# Fitting a minibinder to an acetyltransferase surface

How do you cover a greasy patch without stranding the polar groups around it? That is the problem posed by this site on an N-acetyltransferase domain-containing protein, where valine, leucine, isoleucine and phenylalanine side chains lie among charged loops. A binder has to push water off the hydrophobic parts while making up for any hydrogen bonds it interrupts.

The target sequence: MIIRKIQAADIQHLSVLFDAYRIFYKKESDVPAAEKFLTERFQNKESEIFVAETDQKKLVGFVHLYPLFSSTRMKCLWLLNDLFVDFNYRGKGISVRLIDAAKKLCMETNACGFMLETEKSNTIGNNLYQRTGLSLDAEHNYYSWDNV

The starting minibinder, 94 residues long: SSLFAGFSSEELEALMKRVIEAIEDPEDKKLFESFKDAFQEAVKNGISLEEAKKFSVAEVARLYKIKSSFFKKNPDVDPDLGNALYSIAYAMLP

Predicted complex (target, then binder):
């Protein structure tokens, strides 16, 4: 199994895996919309995606990062927005390897790091992030305004 | 019994039967029955899901939509069992 950057040929099969990720977060299934979304991000160079590929050439996991900037540090800052592993391939250290790819991206782009948010109730995710060396930020409030 | 993502084939087949009973569209019902039959054949013959009948991306997308609609109406289904069902369909993609 290898971890590598996405290629255009991956998008169709990745769209199915991305749909499963969205369903996990209680969204309705829409593989054509997932394909359009991923195609646009890829064509416009608006994100970075790494995939886990088996020896049989099947995609079984992905990590998706959006570029941000830290104004005070004057450096790139990546947002790790999506991390998912196919349920049949969980418990094999694939998520750790995908996080390592995100760390490598930060080094290669001379970014100050990456950040993510997750629900407090996401026990599996929070344990993964802690044991892979991420620090919990307890010092900031995060606010949002929905354009509805 | 065979195990898939930590669940027995019997548990997964029972869930598939519940989904099939809820499907109203005859073409969707036929597709999901073909999916269940492919799973049952793989279990019976001791072959991998990758060796079972293959489904196109369009067919897997339809299977996902059918399952998603069912789980929305049946929120008491174990989410991990539901996730295992998605993974089975994904494994049958070429």
């Amino acid at each position: 199994m290898i971890i590598r950057k996405i290629q255009a040929a991956d998008i169709q099969h990745l769209s199915v895996l991305f749909d499963a990720y969205r369903i996990f977060y209680k969204k309705e299934s829409d593989v054509p919309a997932a394909e359009k979304f991923l195609t646009e991000r890829f064509q416009n160079k608006e994100s970075e995606i790494f995939v886990a590929e088996t020896d049989q050439k099947k995609l079984v996991g992905f990590v998706h990062l959006y570029p941000l900037f830290s104004s005070t540090r004057m450096k790139c800052l990546w947002l790790l927005n999506d991390l998912f592993v196919d349920f049949n391939y969980r418990g094999k250290g694939i998520s750790v390897r995908l996080i390592d790819a995100a760390k490598k991206l930060c080094m290669e782009t001379n970014a100050c790091g990456f950040m993510l948010e997750t629900e407090k109730s996401n026990t599996i995710g929070n344990n993964l992030y802690q044991r892979t060396g991420l620090s919990l930020d307890a010092e900031h409030n995060y606010y949002s305004w929905d354009n509805v | 019994s065979s195990l898939f993502a930590g669940f027995s084939s019997e548990e997964l087949e029972a869930l598939m039967k519940r989904v099939i009973e809820a499907i109203e569209d005859p073409e969707d019902k036929k597709l999901f029955e073909s999916f269940k039959d492919a799973f049952q054949e793989a279990v019976k013959n001791g072959i991998s899901l990758e060796e079972a009948k293959k489904f196109s991306v369009a067919e897997v997308a339809r299977l996902y939509k059918i399952k998603s609609s069912f789980f929305k109406k049946n929120p008491d289904v174990d989410p991990d069992l539901g996730n295992a069902l998605y993974s089975i369909a994904y494994a049958m993609l070429p």

The binder meets the target mainly through its third and fourth helices. Each variant is compared with the parent sequence, meaning the best design up to that point. All structures and outcomes here come from prediction, and none has been measured.

## 1. K67→L

What happens when binder K67, a helix 3 residue with no lasting target contact, becomes leucine?

Predicted binding is much stronger, and L67 joins the parent sequence. The leucine makes no steady contact either, but its neighbours adjust: binder K65 now rests against target S29, whose backbone loses its hydrogen bond to binder S68. Binder S87 moves a hydrogen bond from the target's F87 backbone to N88. The benefit looks indirect, perhaps through a better-settled helix 3.

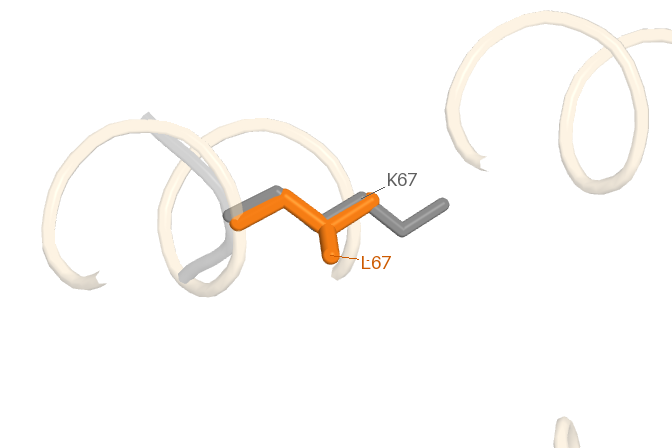
K67→L, with the old side chain in gray and the new in orange; target residues, blue in other close-ups, are too distant to appear. Only one of the repeated predictions is pictured each time, with dashes for its possible hydrogen bonds; only those that persist from model to model count as bonds in the text.

## 2. D80→E, Y86→R and S87→I

On helix 4, D80 lies against target F87, Y86 covers target I23, and S87 hydrogen-bonds to target D86 and N88. What do glutamate, arginine and isoleucine do in their places?

The variant underperforms badly in silico and is dropped. It has no reliably predicted position on the target. Isoleucine cannot make serine's side-chain hydrogen bonds, and arginine brings charge to a hydrophobic contact, so either could be responsible.

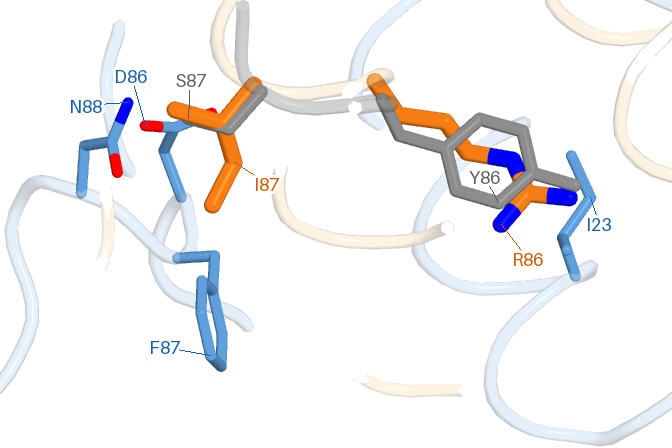
S87→I and Y86→R, laid onto the parent's pose beside target I23, D86, F87 and N88.

## 3. E50→D, N83→F and I88→V

Binder N83, on helix 4, sits against target F87. Nearby I88 only grazes target N88, while loop residue E50 brushes target K58 and Y89. How does a ring at 83 fare alongside shorter side chains at the other two?

It comes out ahead in the prediction, and all three mutations are kept. F83 reaches target I23 and F24 as well as F87, while D50 and V88 stay peripheral. Binder S87 switches back from target N88 to the F87 backbone. Fuller coverage of the hydrophobic patch is a plausible reason, though F83 is not tested alone.

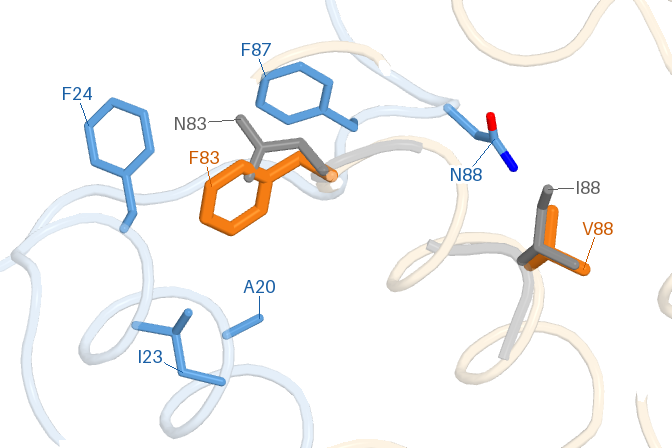
N83→F and I88→V with target A20, I23, F24, F87 and N88.

## 4. N45→K and Y64→F

Binder Y64, on helix 3, lies across target V16, D19 and A20. What if it loses its hydroxyl while N45, off the interface on helix 2, becomes lysine?

Predicted binding is weaker, so the parent sequence stands. F64 touches the same residues, and binder S87 loses its bond to the target's F87 backbone. A hydroxyl may suit the polar edge near D19, but the contacts do not establish this.

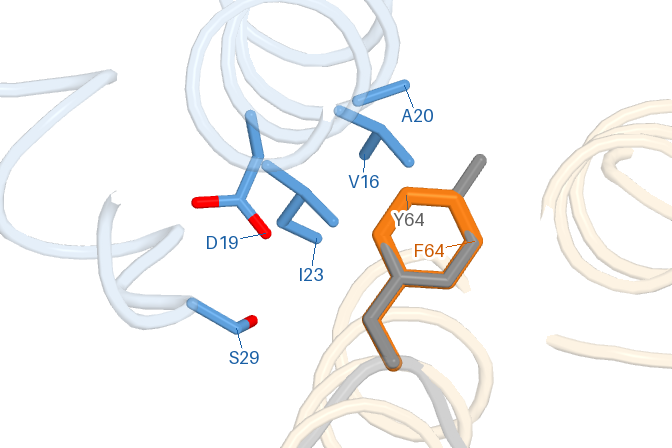
Y64→F beside target V16, D19, A20, I23 and S29.

## 5. E21→A, I23→T and Y64→F

How does the same mutation over target V16, D19 and A20 behave in different company? Its partners here alter the binder's E21, in helix 1, and the binder's own I23, in a loop, neither in steady contact with the target.

This combination is expected to hurt and is set aside. F64 again keeps the tyrosine's contacts, but binder K54 now sits near target K58, where like charges may repel.

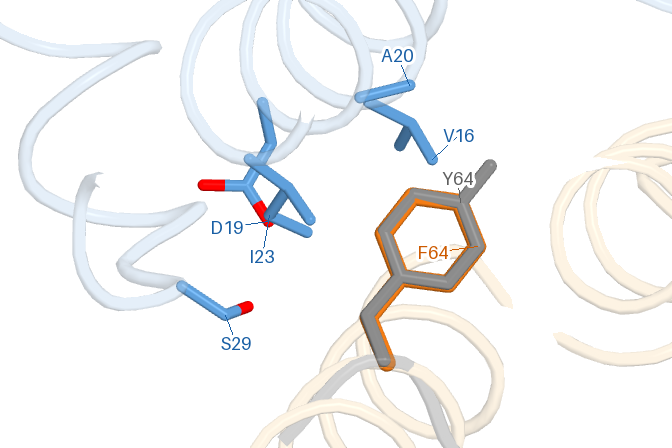
Y64→F facing target V16, D19, A20, I23 and S29.

## 6. D50→H, K65→N and Y90→S

Binder Y90, on helix 4, nestles among target V16, L17, K58 and L59 and hydrogen-bonds to the L59 backbone. K65 bonds to the target's S29 backbone, and D50 skims target Q56, K58 and Y89. What follows when all three change?

The variant falls far behind in the prediction, with no trustworthy binding arrangement, and is discarded. Loss of Y90 is the leading suspect, since serine cannot fill a ring's space, although the other mutations may contribute.

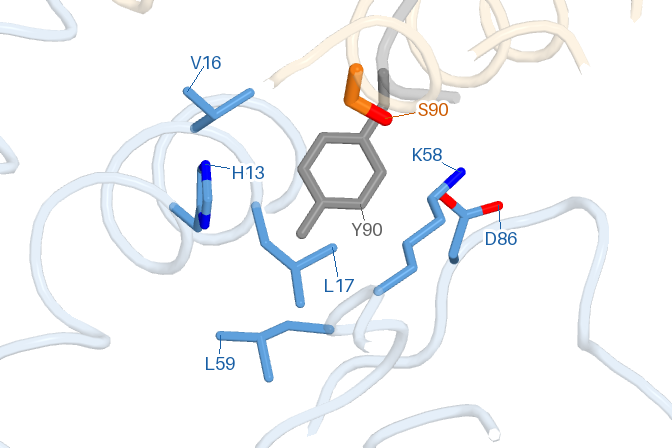
Y90→S with target H13, V16, L17, K58, L59 and D86.

## 7. F83→M and P94→N

Binder F83 covers target I23, F24 and F87, while the terminal P94 lightly touches target H13 and K58. What do methionine and asparagine bring?

The pair outperforms the parent sequence in silico and is carried forward. M83 keeps F24 and F87 and trades I23 for target A20, while the N94 backbone hydrogen-bonds to H13. Binder S87 bonds to target N88 again in place of the F87 backbone. Flexible methionine may fit the patch better, and replacing proline frees a backbone NH, so either could matter.

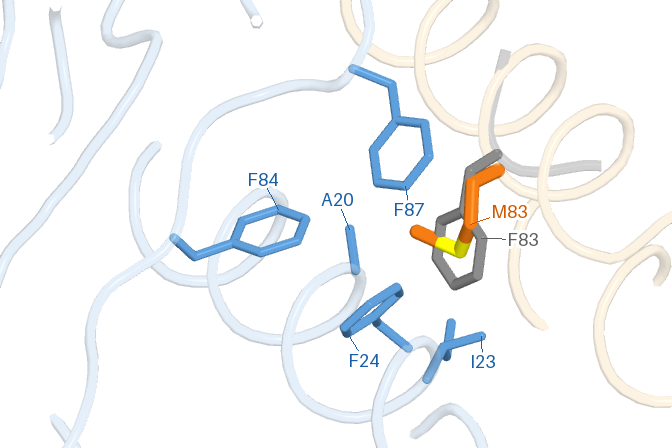
F83→M among target A20, I23, F24, F84 and F87.

## 8. Y64→F and M83→F

What if phenylalanine replaces both Y64, over target V16, D19 and A20, and M83, over target A20, F24 and F87?

Predicted binding is much weaker, and neither mutation is kept. F64 adds target I23, and F83 exchanges A20 for target F84. Binder D50 gains a salt bridge to target K58, but K65 lets go of target S29 and D80 leaves F87. New contacts evidently need not mean a better modelled fit.

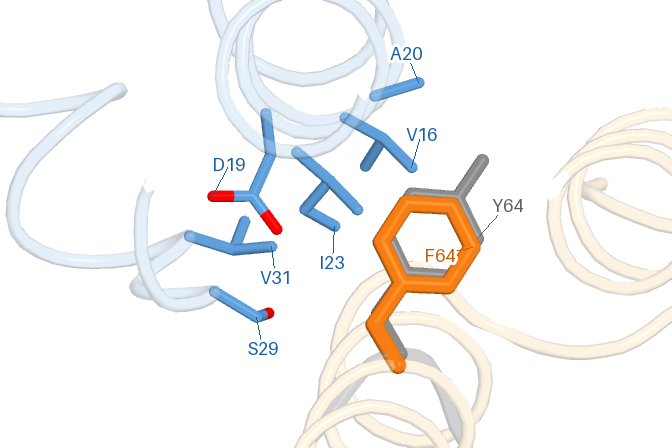
Y64→F with target V16, D19, A20, I23, S29 and V31.

## 9. Q40→R and M83→F

Binder Q40, on helix 2, has no regular target partner. How does arginine there combine with phenylalanine in place of M83, on the target's A20, F24 and F87?

The variant comes out far behind in the prediction, leaving the parent sequence unchanged. R40 stays off the interface, F83 swaps A20 for target I23, and target N88 loses hydrogen bonds to binder A5 and S87. The rigid ring may disturb how the binder sits.

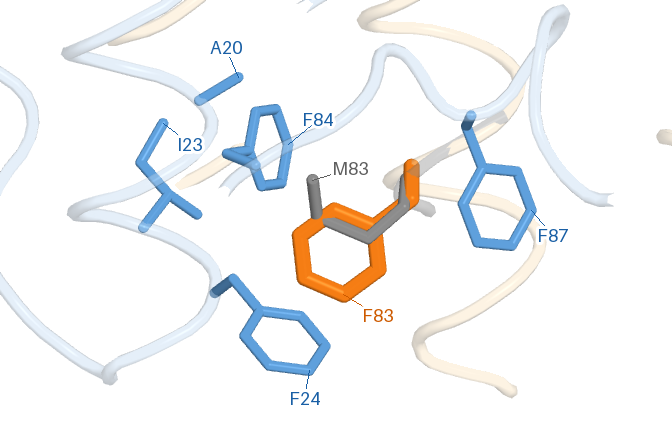
M83→F beside target A20, I23, F24, F84 and F87.

## 10. S56→T, Y64→F and S69→K

Binder S56, in a loop, and S69, on helix 3, make no persistent target contact. What happens when they change together with Y64, the ring over target V16, D19 and A20?

Predicted binding is about the same, and the parent sequence stays. F64 holds the same contacts, T56 and K69 gain none, and binder S68 takes over from K65 in bonding to the target's S29 backbone. Any cost of losing the hydroxyl therefore seems dependent on context, or is offset here.

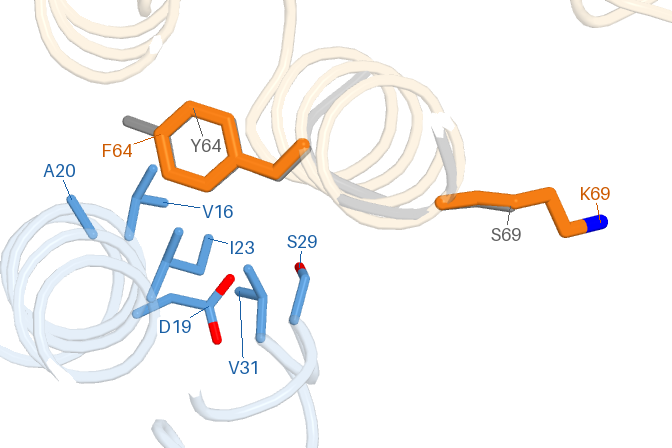
Y64→F and S69→K with target V16, D19, A20, I23, S29 and V31.

## 11. K65→Y

Binder K65 leans on target S29 and hydrogen-bonds to its backbone. What does tyrosine do here?

This mutation is expected to hurt and is not adopted. Y65 only grazes S29, and binder D80 slips off target F87. Lysine's long, flexible chain probably delivers a hydrogen-bond donor where a stiff ring cannot.

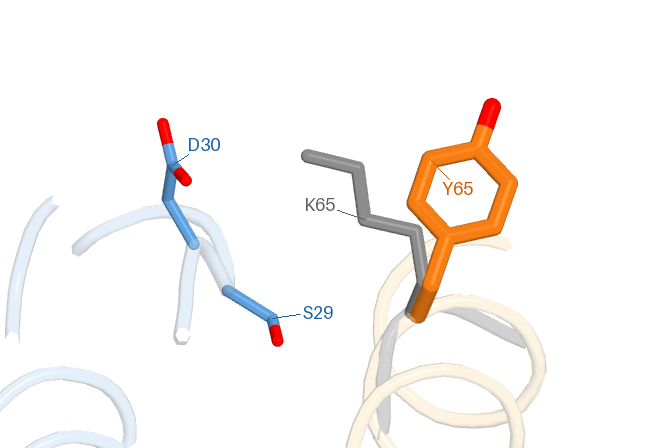
K65→Y near target S29 and D30.

## 12. A91→S

Binder A91, on helix 4, just brushes target K58. Does adding a hydroxyl matter?

The variant is level with the parent sequence in silico, so alanine remains. S91 makes only glancing contact with target K58 and N88, consistent with a tolerant edge position. Binder D50 gains a hydrogen bond to target Y89, and D80 loses target F87.

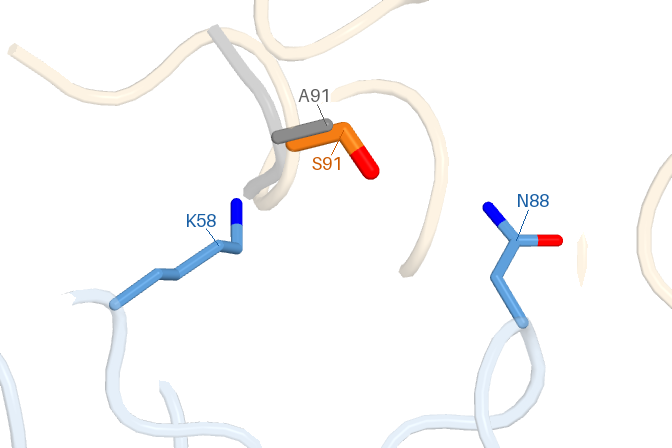
A91→S near target K58 and N88.

## 13. D76→E, P79→E and M83→F

Binder D76, in a loop, and P79, on helix 4, lack steady target partners, while M83 touches target A20, F24 and F87. How do two glutamates and a phenylalanine fare?

They underperform in silico and are left behind. E79 forms a salt bridge with target K26, and F83 retains F24 and F87 but misses A20. Whatever the new charge pair offers, it may be outweighed by a poorer fit at 83.

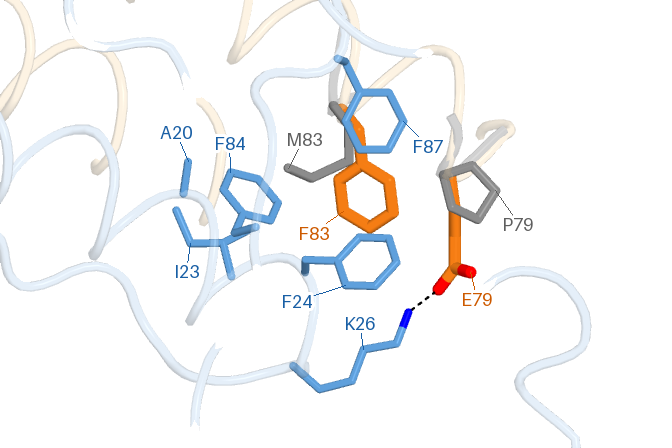
M83→F and P79→E with target A20, I23, F24, K26, F84 and F87.

## 14. N45→K, Y64→F and M83→F

What if lysine replaces the binder's non-contacting N45 while phenylalanine replaces Y64 and M83, which both touch target A20?

Predicted binding is far weaker, and the parent sequence holds. F64 adds target I23, while F83 lies on target I23 and F24, losing A20 and F87. Despite new hydrogen bonds elsewhere, binder A5, D80 and S87 lose contacts with the target's D86–N88 loop. A looser hold on that loop could explain the drop.

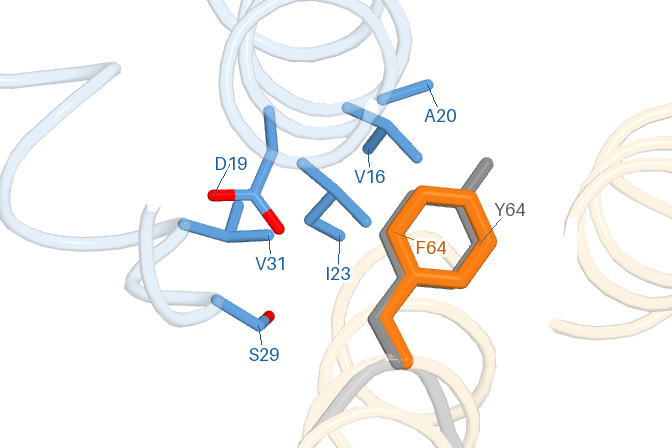
Y64→F against target V16, D19, A20, I23, S29 and V31.

## 15. V19→I and F32→M

Binder V19 and F32, on helices 1 and 2, make no sustained target contact. What comes of swapping them for other hydrophobic residues?

The prediction is essentially unchanged, and neither is kept. Both new side chains stay off the interface. Binder D80 loses target F87, again suggesting that this contact is dispensable.

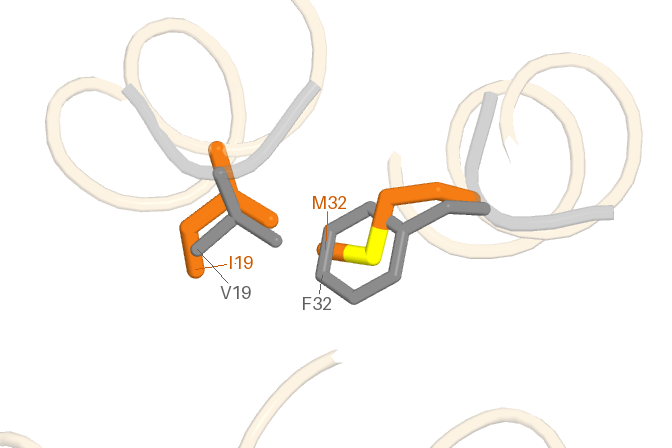
V19→I and F32→M, with no target residue near enough to draw.

## What this target wants

The best design is variant 7, whose predicted binding is much stronger than the start's and whose interface is confidently modelled. It carries E50→D, K67→L, N83→M, I88→V and P94→N.

Its sequence: SSLFAGFSSEELEALMKRVIEAIEDPEDKKLFESFKDAFQEAVKNGISLDEAKKFSVAEVARLYKILSSFFKKNPDVDPDLGMALYSVAYAMLN

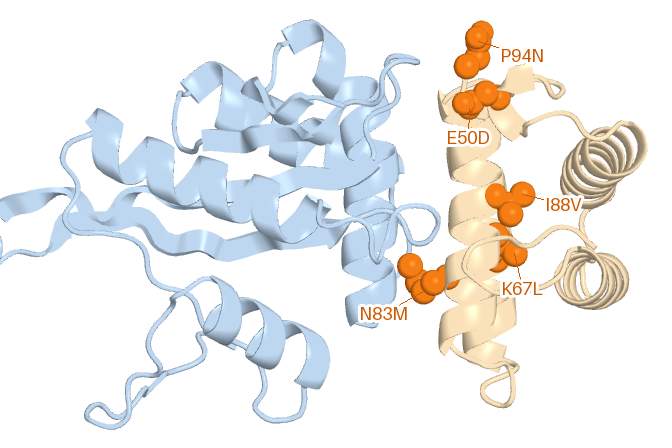
The final complex, with the target pale blue, the binder pale orange and side chains that differ from the start as orange spheres.

The predictions favor a hydrophobic face on helices 3 and 4. Binder Y90 covers target V16, L17, K58 and L59, Y86 covers target I23, and Y64 spans target V16, D19 and A20. At 83, the preference appears to be for a flexible hydrophobic side chain reaching target A20, F24 and F87. Every return from methionine to phenylalanine comes out behind, though always alongside other mutations.

Around that face, the predictions favor well-placed polar groups: lysine at 65 for the target's S29 backbone and serine at 87 for target D86 and N88. Binder K72 also pairs with target E28, although it is never varied. Leucine at 67 is expected to help greatly without itself holding the target.

The predictions argue against tyrosine at 65 and against combinations that strip Y90 or replace Y86 and S87. Phenylalanine at 64 is also best avoided, since variants carrying it at most break even in silico.